The target is a DUF2188 domain-containing protein from Streptomyces, or possibly one domain of it. Its binding site spans a strand, neighbouring helices and a loop that runs into an acidic stretch, and the binder is an antibody Fv.

Target sequence: MRVNKYAVTLDNGDVIRTSGTRNEAHARQIIEQHIKDGTSAQSAGRPSADSTDERCAGRTIDSIQLVERGRWG

Starting Fv: VH: EVQLVQSGAEVKKPGSSVKVSCKASGGTFLLYRISWVRQAPGQGLEWMGGIKISFDTINYAQKFQGRVTITADESTSTAYMELSSLRSEDTAVYYCARLYSSKPDSLSWGQGTLVTVSS VL: NFMLTQPHSVSESPGKTVTISCTRSSGSFDLDGVYWYQQRPGSAPTTVIYRVFDRPSGVPDRFSGSIDSSSNSASLTISGLKTEDEADYYCQSTDKSLGTAVFGGGTKLTVL

Computed backbone of the complex, before any changes:
């Protein structure tokens, strides 16, 4: 099963890169989970555990681009 | 529910290396953040390093820089920690743990792997 | 990097309340958070407090966490102490800029 790298652009222009990801839907799933988790910590007044959660809090995905076709993973 | 199952106990000579495996089940492995934590006999917990699987982000405690290597294999849902140039003070139980999770109720610790370094 | 300092031991009677402190030498618990782990003898640790205040499922509500920003300290409070609470307790915090973590030295809780 091939794994790839994606660049996920958020609504504020921030770009988060994923690796070990099979396809665009998988990259979207990963970043959507970080948005959910970051937004949840922010709403509860908690420190996020992770800088990715912090970057994603309150954001939406603008675009996803394949940046490197990978190897079987 | 996420479970982490580690490889068995090892006895090693000084100067050699050890590689401990940590197989995950449940959840989506690519979302995992796996830490490695050790505990020498009668001592406290010591964070060694961690990996963020889907971001290829690997961070090490300064004390272990240059001796520890953390890797993961998505195809087998397995993380690895390799500690080189072993010394007697490296005798410890080595844990893998999911200390941080998108689902706080799925936090988990492996059962631990005893590594004994002796002449 | 920073250090987390805990008392070596604390003790208290069943039914009473104990507080275990954790002081951070630099940086901020407000930004990086604090996590608490319980380790019974012969067992792997378990998480009792996540992100300062949160309890995973199965952790009794008599366990609570707090921070004091002015002294850069965190506390684990256990009320209604039971003999089963006798364990080692560790605080842990992160350095988000380095992506690293630090454990406190641990506190042995004796319930007498």
């Amino acid at each position: 099963m091939r794994v790839n790298k994606y660049a996920v652009t958020l609504d504020n222009g921030d770009v988060i890169r994923t690796s070990g990801t099979r396809n665009e839907a998988h990259a979207r799933q990963i970043i959507e989970q970080h948005i959910k988790d970051g937004t949840s910590a922010q709403s509860a007044g908690r420190p996020s555990a992770d800088s990715t959660d912090e970057r994603c809090a309150g954001r939406t995905i603008d675009s996803i681009q394949l940046v490197e076709r990978g190897r079987w993973g | 529910e996420v479970q982490l199952v580690q490889s068995g106990a090892e006895v090693k000579k000084p100067g050699s290396s050890v590689k401990v495996s940590c197989k995950a089940s449940g959840g989506t492995f690519l979302l995992y953040r796996i830490s490695w934590v050790r505990q020498a006999p009668g001592q406290g917990l010591e964070w060694m390093g961690g990996i963020k699987i889907s971001f290829d982000t690997i961070n090490y405690a300064q004390k272990f820089q240059g001796r520890v290597t953390i890797t993961a294999d998505e195809s087998t849902s397995t993380a690895y920690m390799e500690l080189s140039s072993l010394r007697s003070e490296d005798t410890a139980v080595y844990y893998c743990a999911r200390l941080y999770s998108s689902k706080p109720d799925s936090l988990s610790w492996g059962q631990g792997t005893l590594v004994t370094v002796s002449s | 990097n920073f250090m987390l300092t805990q008392p070596h031991s604390v003790s208290e009677s069943p039914g009473k309340t104990v507080t275990i402190s954790c002081t951070r030498s630099s940086g901020s618990f407000d930004l990086d958070g604090v996590y608490w782990y319980q380790q019974r003898p012969g067992s792997a640790p378990t998480t009792v407090i996540y992100r300062v205040f949160d309890r995973p499922s199965g952790v009794p509500d008599r366990f609570s966490g707090s921070i004091d920003s002015s002294s850069n300290s965190a506390s684990l409070t256990i009320s209604g102490l039971k003999t089963e609470d006798e364990a080692d307790y560790y605080c842990q915090s992160t350095d988000k800029s380095l992506g690293t973590a630090v454990f406190g030295g641990g506190t042995k809780l004796t319930v007498l």

All structures and binding effects here are computed, and none was measured in an experiment. Antibody residues carry H: or L: for the heavy or light chain, while target residues have no prefix. Numbering is sequential along each chain. Each candidate is compared with the reference, the best design up to that point.

## Candidate 1: H:K52F

Predicted affinity falls with H:K52F in CDR-H2. The lysine forms a salt bridge with D50 and a hydrogen bond to T52, and a phenyl ring can make neither. That loss is a plausible cause, although the variant cannot be placed reliably on the target.

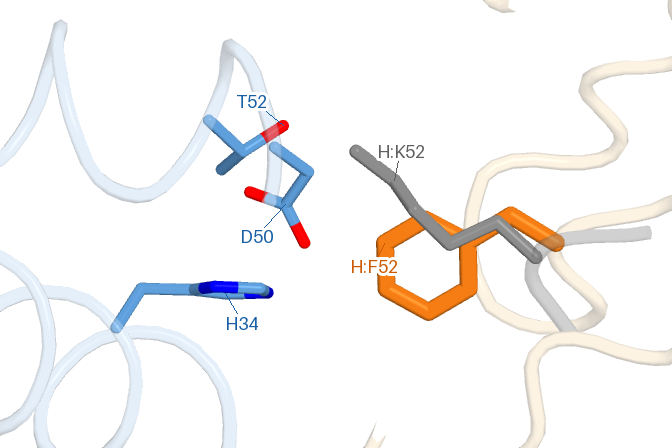
H:K52F near H34, D50 and T52, with the old side chain gray, the new one orange and target residues blue. Here and below, any dashes link polar atoms that lie close in one sampled model; the description keeps to bonds found in a majority of the models.

## Candidate 2: L:D54E

L:D54E in CDR-L2 is predicted to weaken binding. The aspartate pairs with R46, and glutamate carries the same charge one methylene farther out. The pairing may be sensitive to reach, but there is no dependable model of this complex to check.

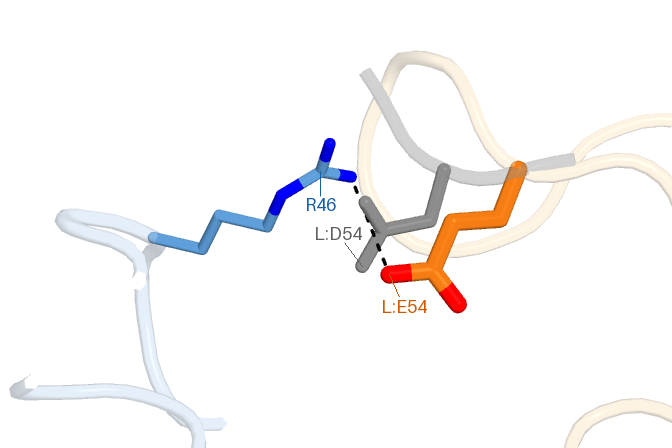
L:D54E beside target R46.

## Candidate 3: L:L31R

With L:L31R in CDR-L1, predicted affinity rises. Leucine only grazes P47, whereas arginine forms a salt bridge with E54. A long, positive side chain seems to put an underused position within reach of the acidic stretch. This candidate becomes the reference.

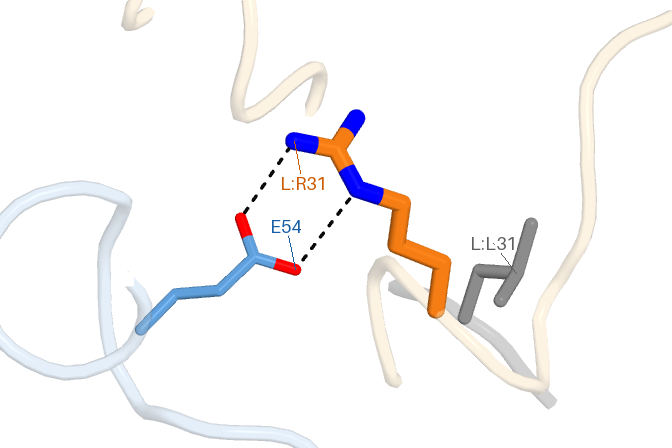
L:L31R with target E54.

## Candidate 4: H:D56G

H:D56G in CDR-H2 lowers predicted affinity. The aspartate's backbone hydrogen-bonds to S19, and the variant has no trustworthy pose for comparison. Glycine could still make a backbone bond, so added loop flexibility is one possible explanation.

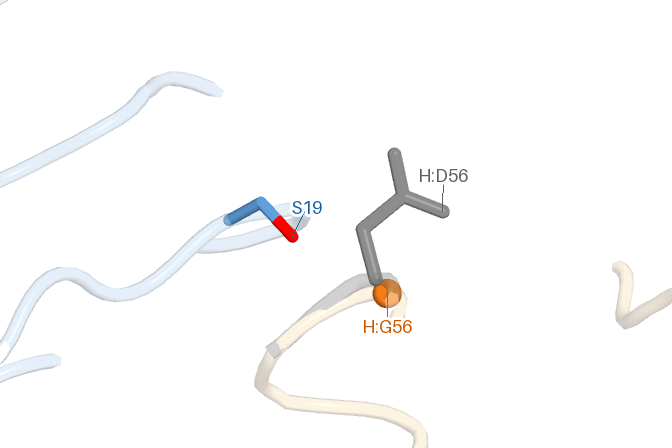
H:D56G next to target S19.

## Candidate 5: L:V52N

L:V52N in CDR-L2 is predicted to strengthen binding. Both side chains rest against P47. With asparagine, the neighbouring L:R51 also meets that proline, while H:S54 loses touch with I30. The benefit may come from how CDR-L2 settles against the target loop. The substitution is carried forward with L:L31R.

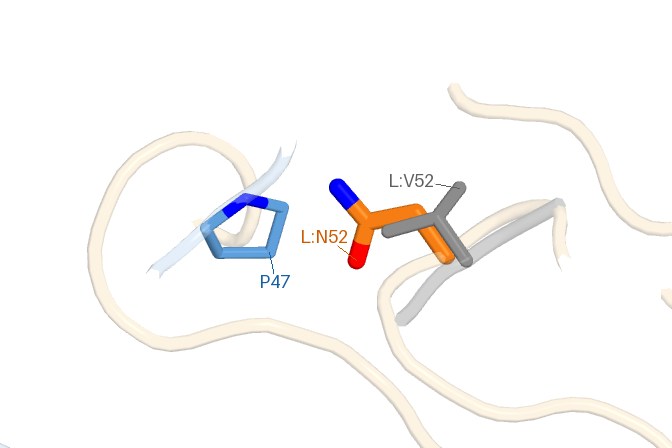
L:V52N alongside target P47.

## Candidate 6: H:S54N

Predicted affinity drops with H:S54N in CDR-H2. Serine makes two hydrogen bonds with S19. Asparagine retains only the one between the backbones and adds contact with I30, while H:F55 loses I31. The new contact apparently does not repay the losses.

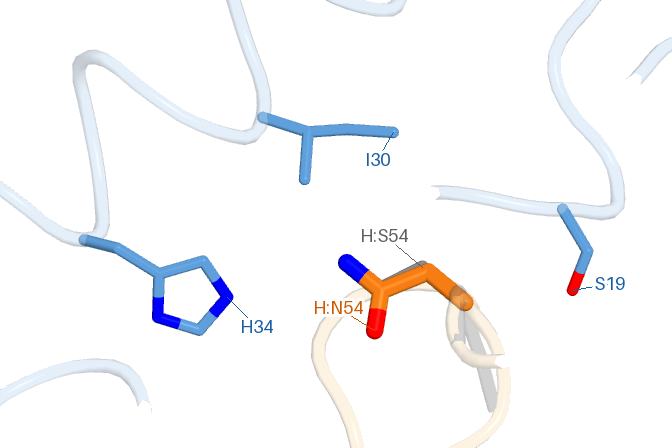
H:S54N among target S19, I30 and H34.

## Candidate 7: H:S54I

H:S54I raises predicted affinity. Isoleucine also retains only the backbone-to-backbone bond with S19, but it lies against both T18 and I30. A branched hydrocarbon probably suits this space between strand and helix better than polar serine or asparagine.

Elsewhere, H:L30 moves from H26 to G20 and L:K96 gains a salt bridge with E54, while H:F55 loses R17 and H:D56 loses its bond to S19. H:S54I joins the two light-chain substitutions in the reference.

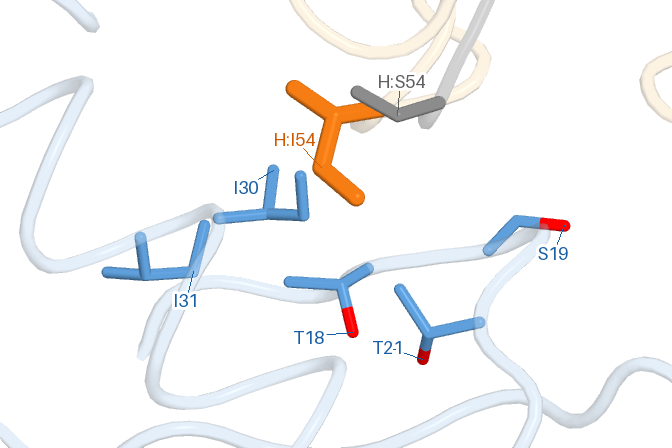
H:S54I with target T18, S19, T21, I30 and I31.

## Candidate 8: H:F55E

Binding is predicted to weaken with H:F55E in CDR-H2. Phenylalanine nestles among I16, T18, I31, H34 and T52. Glutamate instead touches I30 and hydrogen-bonds to H34, and the Fv shifts, taking H:L30 and H:L31 off I30. A carboxylate is presumably a poor replacement for a ring in such nonpolar surroundings, even though H:R33 gains a salt bridge with D37.

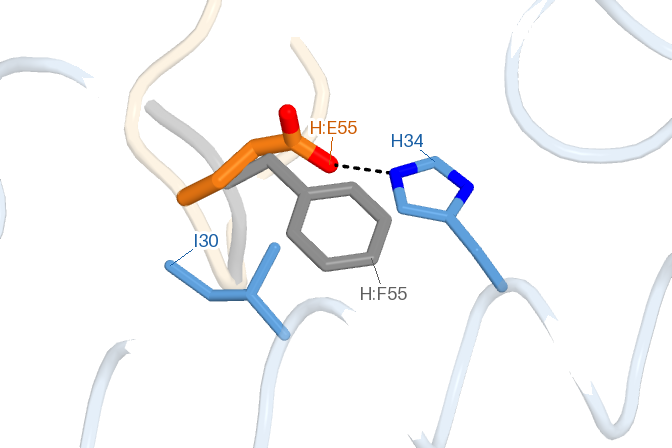
H:F55E near target I30 and H34, with the old binder overlaid on the new pose.

## Candidate 9: H:D56G

On the current reference, H:D56G makes predicted affinity fall sharply. Aspartate and glycine both merely brush S19, so local contacts do not explain the result. Farther away, H:L30 loses G20 and I30, and H:F55 loses I31. Together with candidate 4, this suggests that the aspartate helps maintain the loop's shape.

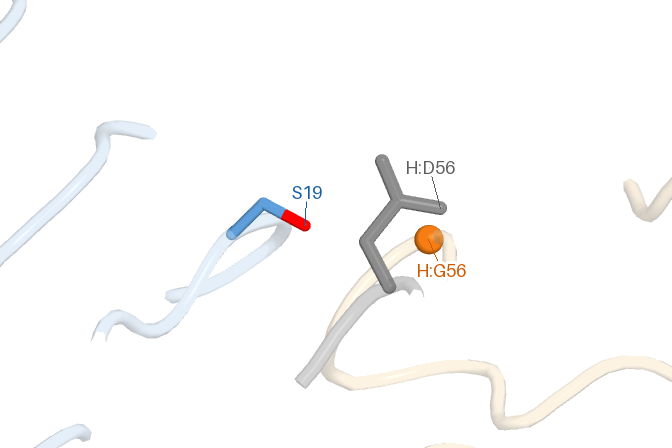
H:D56G and target S19.

## Candidate 10: H:K52N

H:K52N is predicted to weaken binding greatly. In this reference the lysine only skims H34, and asparagine finds no lasting partner, yet both H:L30 and H:L31 lose I30. Since phenylalanine also fares worse here, lysine may contribute through its charge near the acidic stretch or by supporting the surrounding loops.

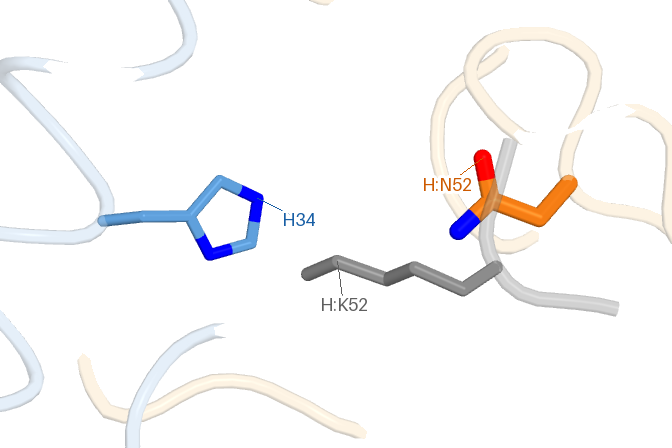
H:K52N beside target H34.

## Candidate 11: H:L31W

A large fall in predicted affinity follows H:L31W in CDR-H1. Leucine fits against I30, Q33 and H34 along the helix, and tryptophan keeps only I30. The H:R33 salt bridge with D53 and the H:I54 contact with T18 also disappear. The indole is probably too bulky to fit without displacing its neighbours.

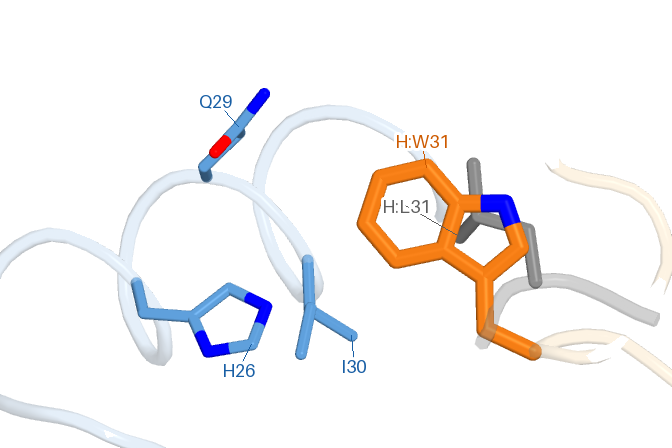
H:L31W with target H26, Q29 and I30, the old binder superimposed on the new pose.

## Candidate 12: L:F53W

L:F53W in CDR-L2 reduces predicted affinity. Phenylalanine has only a glancing contact with R46, and tryptophan makes no consistent contact at all. L:R51 also comes off R46 and L:N52 off P47, so the larger ring seems to disturb the loop while adding nothing.

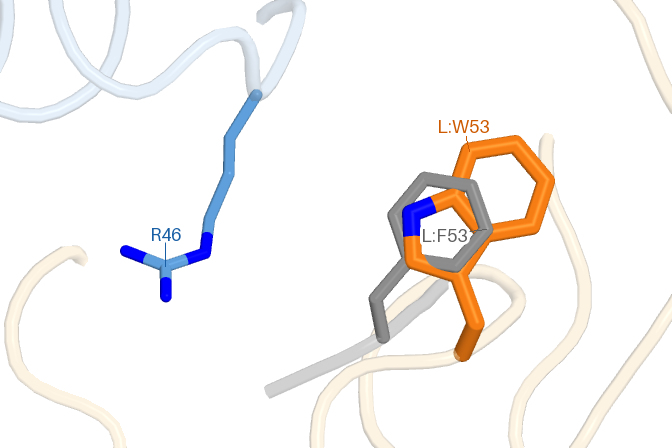
L:F53W near target R46.

## Candidate 13: L:G33W

Predicted affinity falls steeply with L:G33W in CDR-L1. Glycine hardly reaches P47, whereas tryptophan presses against R46 and P47 and hydrogen-bonds to the proline's backbone. However, L:R51 and L:N52 both lose P47, and H:S102 loses its hydrogen bond to D37. Glycine likely leaves the room that the target loop needs to meet CDR-L2.

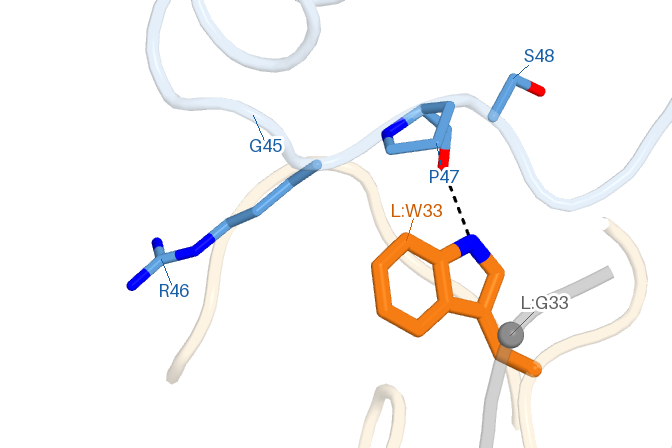
L:G33W along target G45, R46, P47 and S48.

## Candidate 14: H:L30S

H:L30S in CDR-H1 is predicted to weaken binding substantially. Leucine contacts G20 and I30, while serine just brushes H26. The pose changes, with H:L31 losing H34, H:I54 losing T18 and H:R33 losing D53. The leucine's nonpolar bulk appears to help seat the heavy chain.

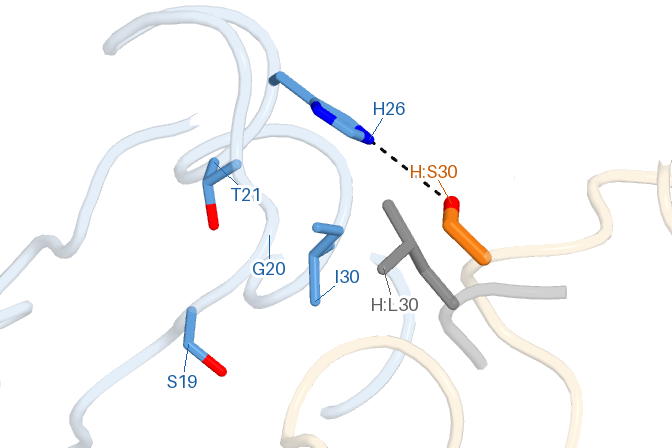
H:L30S among target S19, G20, T21, H26 and I30.

## Candidate 15: L:D54W

With L:D54W, predicted affinity declines. Aspartate both lies against R46 and pairs with its charge. Tryptophan covers G45 and R46 but cannot form the salt bridge. CDR-H3 gains contacts, including an H:K103 salt bridge with D37, which apparently fail to compensate.

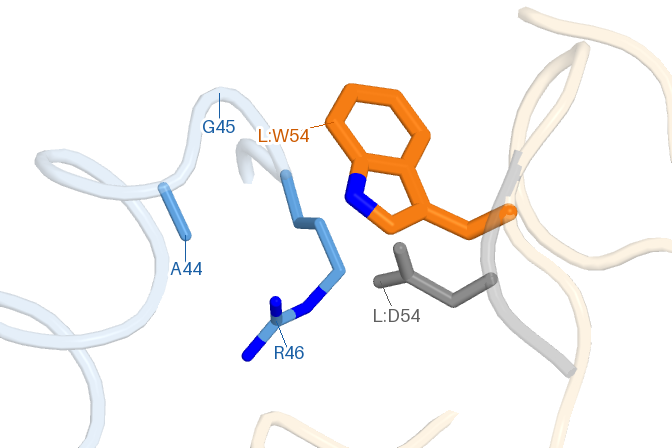
L:D54W beside target A44, G45 and R46.

## Candidate 16: L:N52L

L:N52L leaves predicted affinity essentially unchanged, and the reference keeps asparagine. Leucine maintains the contact with P47, although L:R51 loses its own. An amide therefore seems unnecessary. Unlike the original valine, both residues branch farther from the backbone, so shape may matter more than polarity here.

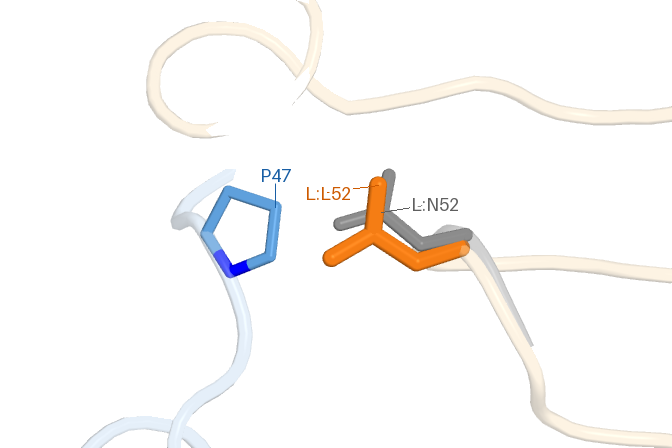
L:N52L with target P47.

## Candidate 17: L:D54F

L:D54F is predicted to weaken binding. Phenylalanine stays against R46 without the salt bridge, and L:N52 loses P47. Two aromatic residues and the longer glutamate have now fared worse than aspartate, suggesting that both charge and reach count.

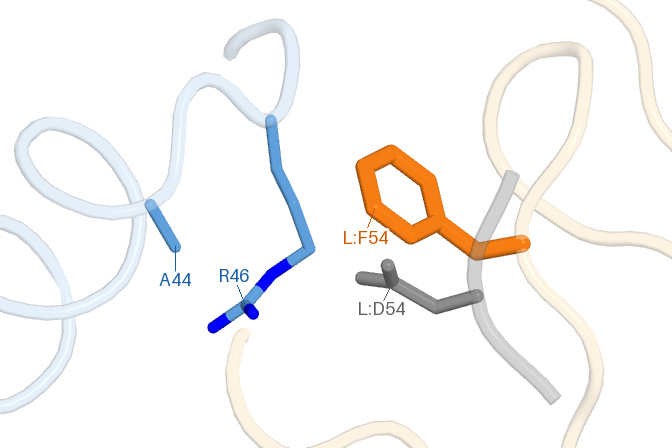
L:D54F near target A44 and R46.

## Candidate 18: H:L31H

H:L31H brings a large drop in predicted affinity. Histidine keeps the leucine's contact with Q33 but loses I30 and H34, and H:L30 and H:I54 lose packing too. As with tryptophan, a flat ring seems to fit this helix face less well than an aliphatic side chain.

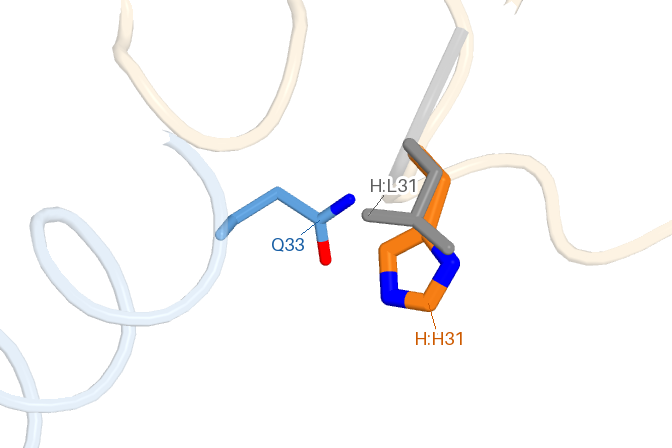
H:L31H beside target Q33, with the old binder laid over the new pose.

## The resulting design and what the target favors

The best design overall is candidate 7, H:S54I/L:L31R/L:V52N, whose predicted binding is far stronger than that of the starting Fv. Its interface is modelled with confidence.

Final Fv: VH: EVQLVQSGAEVKKPGSSVKVSCKASGGTFLLYRISWVRQAPGQGLEWMGGIKIIFDTINYAQKFQGRVTITADESTSTAYMELSSLRSEDTAVYYCARLYSSKPDSLSWGQGTLVTVSS VL: NFMLTQPHSVSESPGKTVTISCTRSSGSFDRDGVYWYQQRPGSAPTTVIYRNFDRPSGVPDRFSGSIDSSSNSASLTISGLKTEDEADYYCQSTDKSLGTAVFGGGTKLTVL

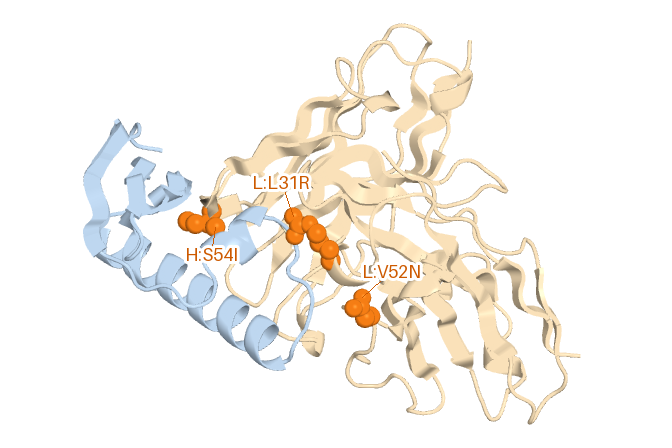
The whole final complex, with the target pale blue, the binder pale orange and side chains that differ from the start as orange spheres.

On the strand and adjoining helix, the predictions favor closely fitted nonpolar side chains. H:L30, H:L31 and H:I54 gather around I30, H:F55 reaches I16, I31 and H34, and the backbone of H:I54 bonds to S19. H:K52 and H:D56 are worth keeping despite having little direct contact.

Around the loop and acidic stretch, they favor complementary charges: L:D54 against R46, and L:R31 against E54. The model also pairs L:K96 with E54 and H:R33 with D50 and D53, though neither position is varied here. Against P47, asparagine and leucine serve about equally at L:52.

The predictions argue against rings at H:31, a small polar residue at H:30, an acid at H:55 and glycine at H:56. In the light chain, they disfavor tryptophan at L:33 or L:53 and replacing the short acid at L:54, even when the larger side chain touches more of the target.